# Side-chain replacements in a minibinder against a Pseudomonadota protein

The target was a dinitrogenase iron-molybdenum cofactor biosynthesis domain-containing protein from Pseudomonadota.

Target sequence: MKIAVTSQNFRTVTAHAGKTRRFLIFDISCPCSPREVDRLDLGKEMSFHEFRGSLHPIDGVAALITGGAGEGFRVRMAQRGIELIVTGETDPVQAVIDYTQGIVKPALPHDEHEHRH

Starting binder sequence: MSARARRLRRLYRENPRNFFYTVGVLLRNRPRVIQREFGMSRRELRRFRRLMRRYRRGESSPEAVYRAMLRVLQQ

Modelled complex:
């Protein structure tokens, strides 16, 4: 089972899921010990803000974990069968562990909303 | 051209710059997604992996690799 995490810097869980072009991919075949198996660094046109294609590199992941996402992104993930997790956790490995345990830490209020695109 | 070969051509034409990246990631991480998308047998999936290795090693041009993938799906 594969889990994606939005991570623009490849070090932390980042927000702005619809604009992100970078993902960490984890394998959770052993849920207690998630393994990072890939890093995706996509072109701008492959962010979900711009992407309208039929296949995306994250297709088939069970869930996508992010620090924040807009309403349109939530709809896009549901249409692709990907569970969306919005978390206040900033460490990618811990965010995946939290997911395997059914824990979602509350995200802090974010003053960046739809007008900053 | 077969329906599945037309789907691969459509994917390539949608974003030729990202075609090999997308196919490569799915073949690595979620091979069943690409197998189902194009109705591929296990043998055909192995041929795609071989073609992706040639692409990554620079042994064939991107266009030649794409055309070889089309030929796999036309059968």
């Amino acid at each position: 089972m594969k889990i994606a995490v939005t991570s623009q810097n490849f070090r932390t869980v980042t927000a702005h899921a619809g604009k992100t072009r970078r993902f960490l991919i984890f394998d959770i075949s052993c849920p207690c010990s998630p393994r990072e198996v890939d890093r995706l660094d996509l072109g701008k046109e492959m962010s979900f803000h711009e992407f309208r294609g039929s296949l995306h590199p994250i297709d088939g992941v069970a869930a996508l974990i992010t620090g924040g996402a807009g309403e349109g992104f939530r709809v896009r993930m549901a249409q692709r069968g990907i569970e969306l997790i919005v978390t206040g956790e900033t460490d990618p490995v811990q965010a995946v562990i939290d997911y395997t345990q059914g824990i979602v830490k509350p995200a802090l209020p974010h003053d960046e909303h739809e007008h900053r695109h | 051209m077969s329906a599945r070969a037309r789907r691969l051509r459509r994917l390539y034409r949608e974003n030729p710059r990202n075609f090999f990246y997308t196919v490569g990631v799915l073949l690595r991480n979620r091979p069943r997604v690409i197998q189902r998308e194009f109705g591929m047998s296990r043998r055909e999936l192995r041929r795609f992996r071989r073609l992706m290795r040639r692409y990554r090693r620079g042994e064939s041009s991107p266009e030649a690799v794409y055309r070889a993938m089309l030929r796999v799906l036309q059968q």

All structures and effects on binding were predicted by computation rather than measured.

## Round 1: N15A and E44D

Binder loop residue N15 grazed target E45 and M46, while E44, in helix 4, made no consistent contact. With N15A and E44D, predictions suggested that the binder might well bind far less avidly. The variant could not be reliably positioned and was dropped; the sparse original contacts did not explain the loss.

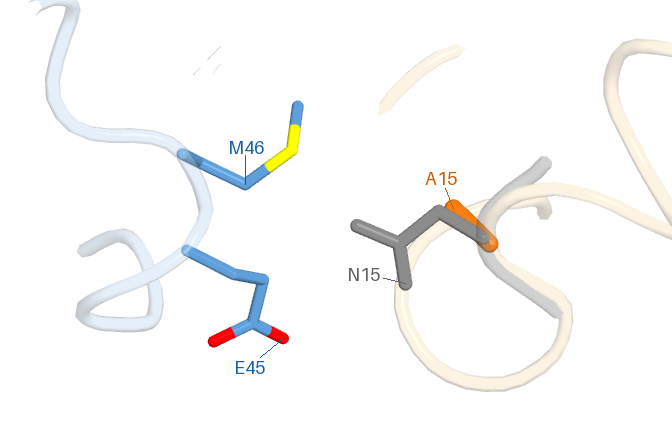
N15A laid onto the earlier pose near target E45 and M46, with the old side chain gray, the new one orange and target residues blue. The close-ups each come from a single predicted structure, whose polar contacts are dashed; some don't hold up in repeat predictions, and the text doesn't count them.

## Round 2: Y21M and E37K

In binder helix 2, Y21 lay against target L40, L42 and P57 and hydrogen-bonded to the D41 backbone; in helix 3, E37 touched target L55. Together, Y21M and E37K raised predicted affinity, and this variant became the current lead. M21 met target L42, M46 and P57, while K37 still touched L55. Flexible methionine may have suited this hydrophobic patch, or lysine the nearby acidic target D59, but their effects were not separated.

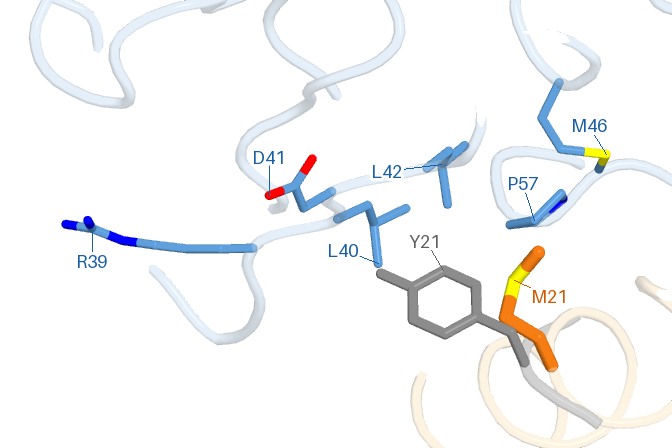
Y21M beside target L40, D41, L42, M46 and P57.

## Round 3: V25I

Binder V25, in helix 2, rested on target L40 and P57. Judged against the current lead, the V25I variant's modelled hold was firmer, and the replacement was kept. Isoleucine had the same partners, its extra carbon probably filling the space better. Binder N29 gained a backbone hydrogen bond to target K2, binder R30 traded its bond to the target's G60 backbone for bonds at P57 and D59, and binder M21 lost target P57.

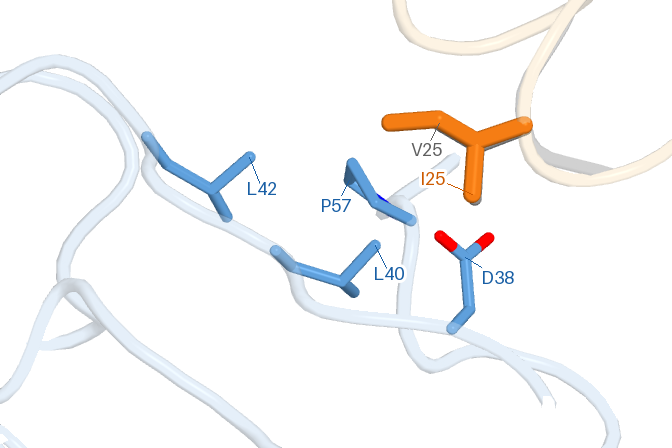
V25I beside target L40 and P57.

## Round 4: I25T and L26H

Binder I25 touched target L40 and P57, and its helix 2 neighbour L26 touched target L55 and P57. With I25T and L26H, the binder was expected to bind far less tightly. No dependable complex emerged, plausibly because both hydrophobic side chains had become more polar, and the pair was discarded.

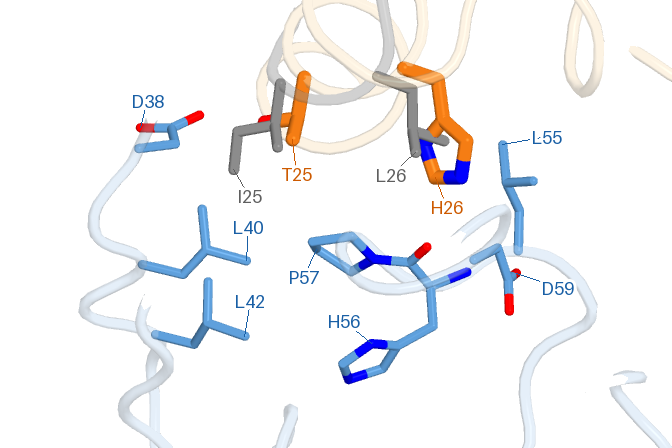
I25T and L26H laid onto the earlier pose near target L40, L55 and P57.

## Round 5: N29Y and K37S

Binder N29, ending helix 2, hydrogen-bonded to target K2 and D38, while binder K37 touched target L55. With N29Y and K37S, the binder was predicted to bind much less avidly. Its placement was uncertain, and neither replacement was kept. Tyrosine may have been too bulky, although this round could not assign blame.

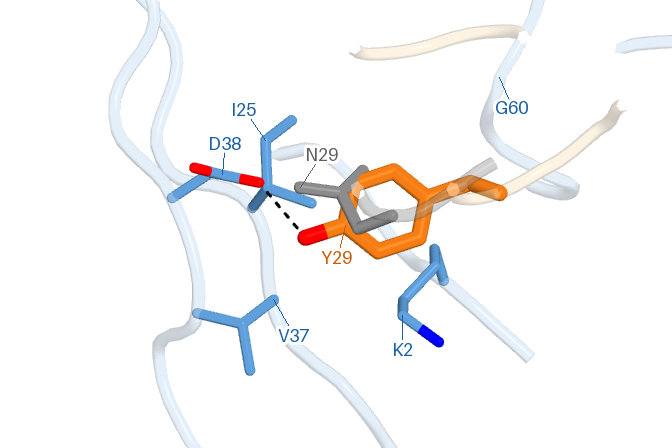
N29Y near target K2, D38 and G60.

## Round 6: L26H and R30S

Binder L26 lay against target L55 and P57. The binder's loop residue R30 touched target K2, G60 and V61 and bonded to the P57 and D59 backbones. L26H with R30S left computed affinity about unchanged, and the current lead stood. H26 kept leucine's partners, reached target D59 and hydrogen-bonded to the H56 backbone, whereas S30 only brushed D59. Gains may have offset losses, and histidine's tolerance here cast suspicion on I25T in round 4.

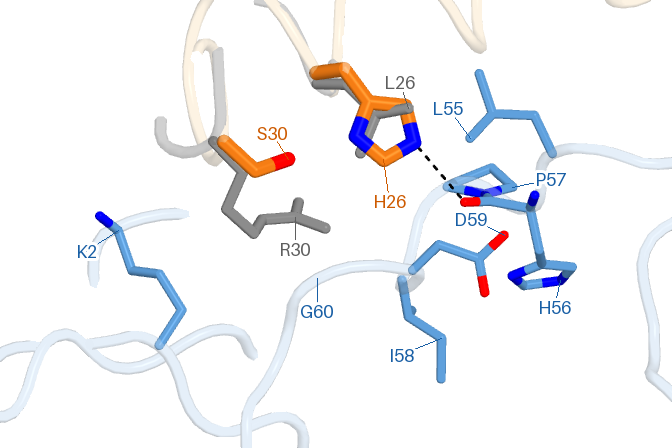
L26H and R30S beside target L55, H56, P57 and D59.

## Round 7: N29Y

Binder N29, bonded to target K2 and D38, was now replaced alone. The N29Y variant's predicted hold was far looser than the current lead's, and it was rejected. Tyrosine touched target K2, D38 and G60 and still bonded to D38. Despite some new contacts elsewhere, binder E14 and N18 lost their hydrogen bonds to target S54 and E45, respectively, suggesting that the ring shifted the binder's seating.

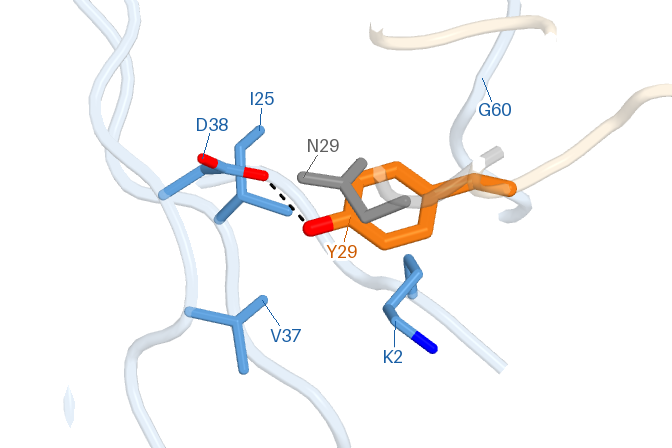
N29Y beside target K2, D38 and G60.

## Round 8: R30M and K37Q

Binder R30 bonded to the backbone of target P57 and D59, and binder K37 touched target L55. With R30M and K37Q, the binder was expected to bind about as tightly, and neither was adopted. M30 rested on target K2 and G60 without those bonds, and Q37 only skimmed L55, so neither positive charge appeared essential.

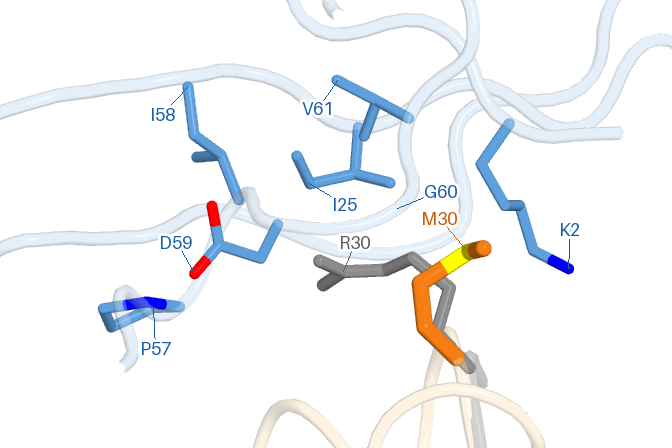
R30M beside target K2, P57, D59 and G60.

## Round 9: L11I and R30T

Binder L11, in helix 1, touched target L55, while binder R30 lay against target K2, G60 and V61. With L11I and R30T, modelling suggested that the binder might well bind more avidly, making this the current lead. Both new residues kept those partners, and T30 retained the bond to the target's D59 backbone. Binder L26 and N29 gained packing against target D59 and D38, respectively, while binder K37 eased off target L55. The β-branched side chains perhaps fitted more snugly, but neither could be credited alone.

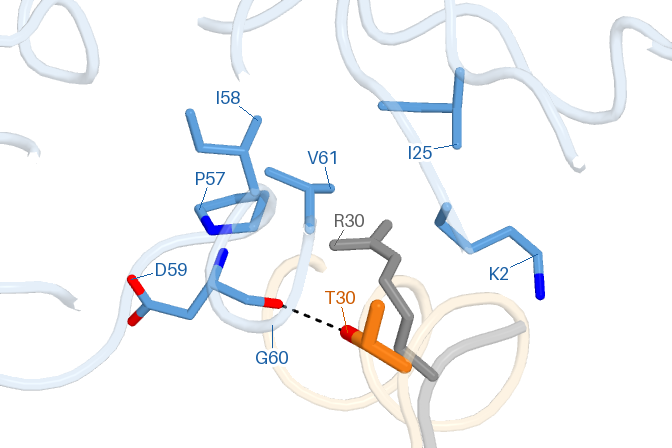
R30T beside target K2, D59, G60 and V61.

## Round 10: T22S and I34W

Binder T22, in helix 2, sat against target L55, H56 and P57; I34, in helix 3, scarcely reached L55. T22S with I34W lowered predicted affinity and was not retained. W34 now met target L55, but S22 kept only P57, and binder T30 lost its hydrogen bond. Either threonine's missing methyl group or tryptophan's bulk could have been responsible.

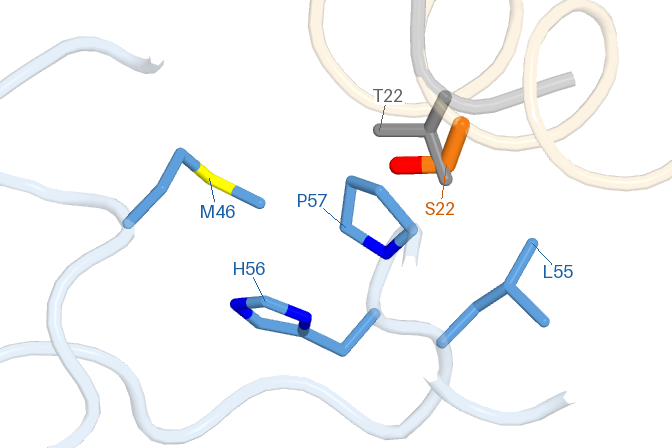
T22S beside target L55, H56 and P57.

## Round 11: N18L

Binder N18, in helix 2, hydrogen-bonded to target E45 and touched M46. Against the current lead, the N18L variant's computed hold was far looser. It found no convincing binding position and was dropped. Leucine is similar in size but lacks the amide, so the polar interaction probably mattered.

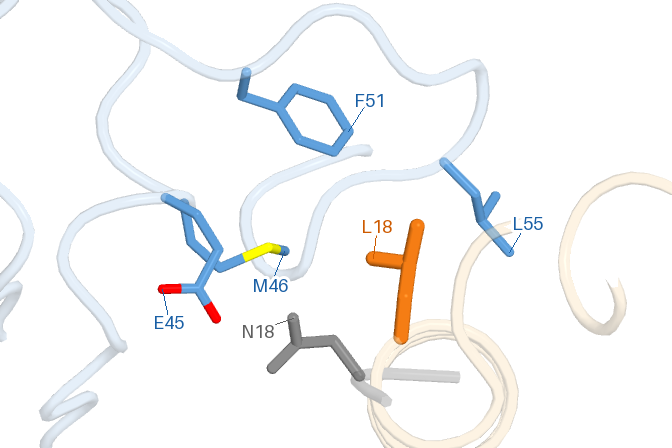
N18L laid onto the earlier pose near target E45 and M46.

## Round 12: T22W and N29W

Binder T22 contacted target L55, H56 and P57, and binder N29 bonded to target K2 and D38. With T22W and N29W, the binder was expected to bind far less tightly. The complex was poorly defined, possibly because the large rings kept helix 2 from seating, and both were discarded.

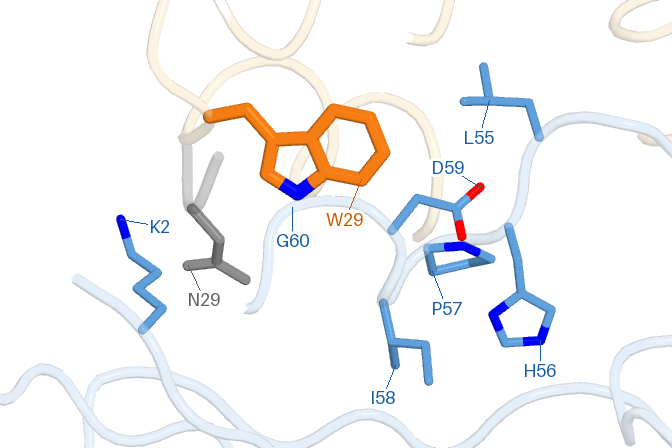
N29W near target K2, D59 and G60.

## Round 13: I25V and L26E

Binder I25 touched target L40 and P57, and binder L26 touched target L55, P57 and D59. With I25V and L26E, predictions pointed to less avid binding, and the current lead remained. The binder sat differently, with V25 against target K2 and V37 and E26 lacking any lasting contact. Because valine had supported the original arrangement, glutamate was the likelier cause of the move, perhaps through repulsion from target D59.

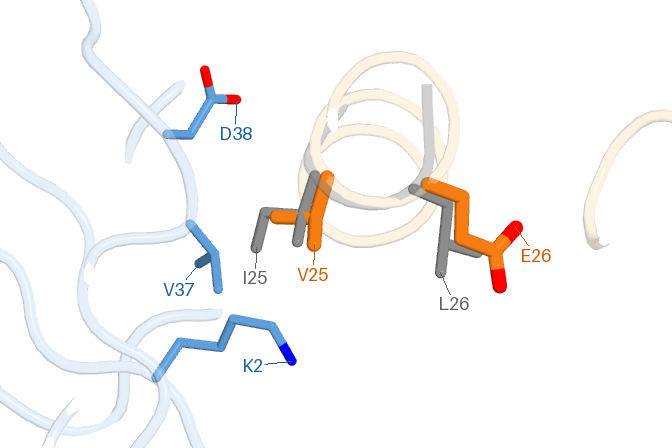
I25V and L26E near target K2, V37 and D38, with the old binder laid onto the new pose.

## Round 14: T30R and K37Y

Binder T30 touched target K2, G60 and V61 and bonded to the D59 backbone; binder K37 grazed target S54 and L55. T30R with K37Y lowered computed affinity and was set aside. R30 regained its bond to the target's P57 backbone. Y37 lay against target L55 and bonded to S54, but binder E14 lost its own bonds to S54. Competition for that serine, or the loss of threonine, may have outweighed the additions.

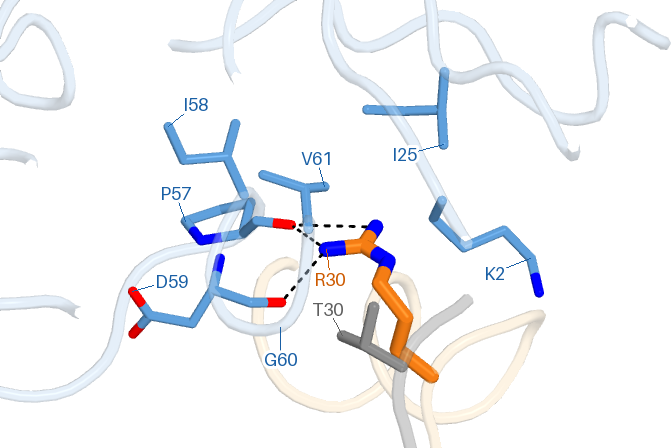
T30R beside target K2, P57, D59, G60 and V61.

## Round 15: V33Y and K37A

In binder helix 3, V33 touched target D59, and K37 brushed target S54 and L55. With V33Y and K37A, the modelled hold was neither appreciably firmer nor looser, so the current lead stayed. Y33 also reached target G60 and binder F38 met target L55, while A37 disengaged. These peripheral changes seemed either minor or mutually offsetting.

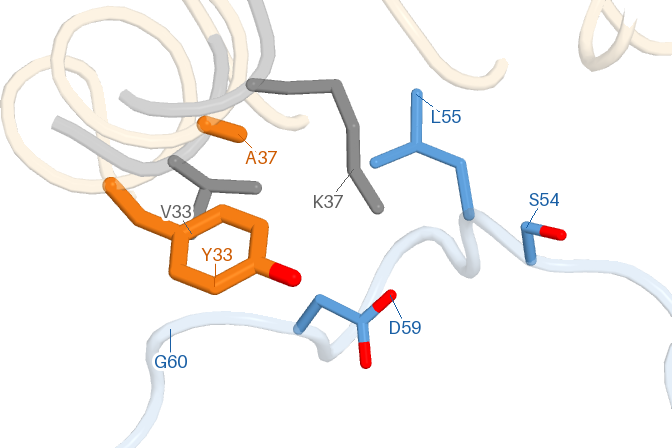
V33Y and K37A near target S54, L55, D59 and G60.

## Round 16: R10E and K37A

Binder R10, in helix 1, hydrogen-bonded to target S54, which binder K37 only grazed. With R10E and K37A, the binder was expected to bind about as tightly, and neither was carried forward. Neither new residue maintained contact, suggesting that the R10 bond was dispensable.

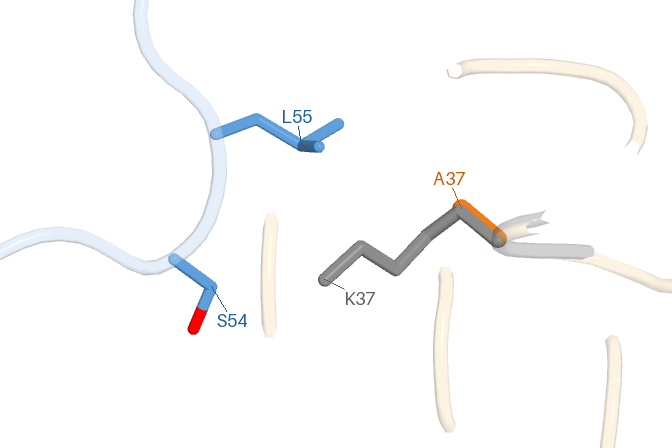
K37A near target S54 and L55.

## The design with L11I, Y21M, V25I, R30T and E37K

The best design arose in round 9. Its interface was confidently modelled, and it was predicted to bind far better than the starting binder.

Final binder sequence: MSARARRLRRIYRENPRNFFMTVGILLRNTPRVIQRKFGMSRRELRRFRRLMRRYRRGESSPEAVYRAMLRVLQQ

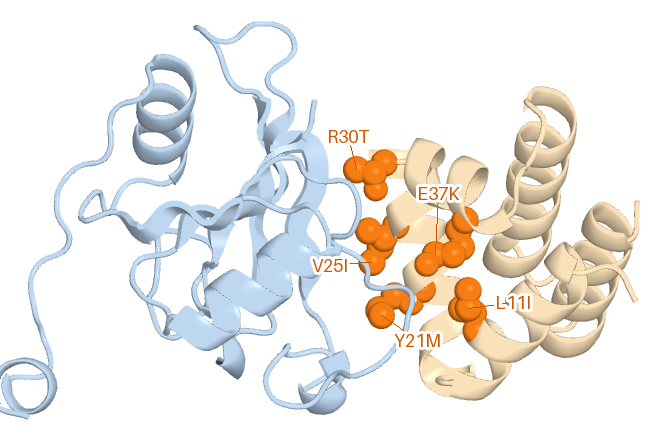
The final complex, with the target pale blue, the binder pale orange and side chains that differ from the start as orange spheres.

The predictions favored an interface carried by binder helix 2, with hydrophobic M21, I25 and L26 and compact T22 covering target L40, L42, M46, L55 and P57. Only isoleucine at position 25 was shown to help on its own. Small polar residues flanked this core, with binder N18 bonding to target E45 and binder N29 to target K2 and D38. Binder R28 formed a salt bridge with target D38 but was never varied.

At the binder's edges, the predictions favored I11 together with T30, and possibly preserving the bonds from E14 to target S54, while positions 10, 33 and 37 tolerated some change. They strongly disfavored leucine at binder position 18 and tyrosine at 29. Paired replacements also argued, less conclusively, against shrinking or greatly enlarging residue 22, making 25 polar, or placing an acid at 26.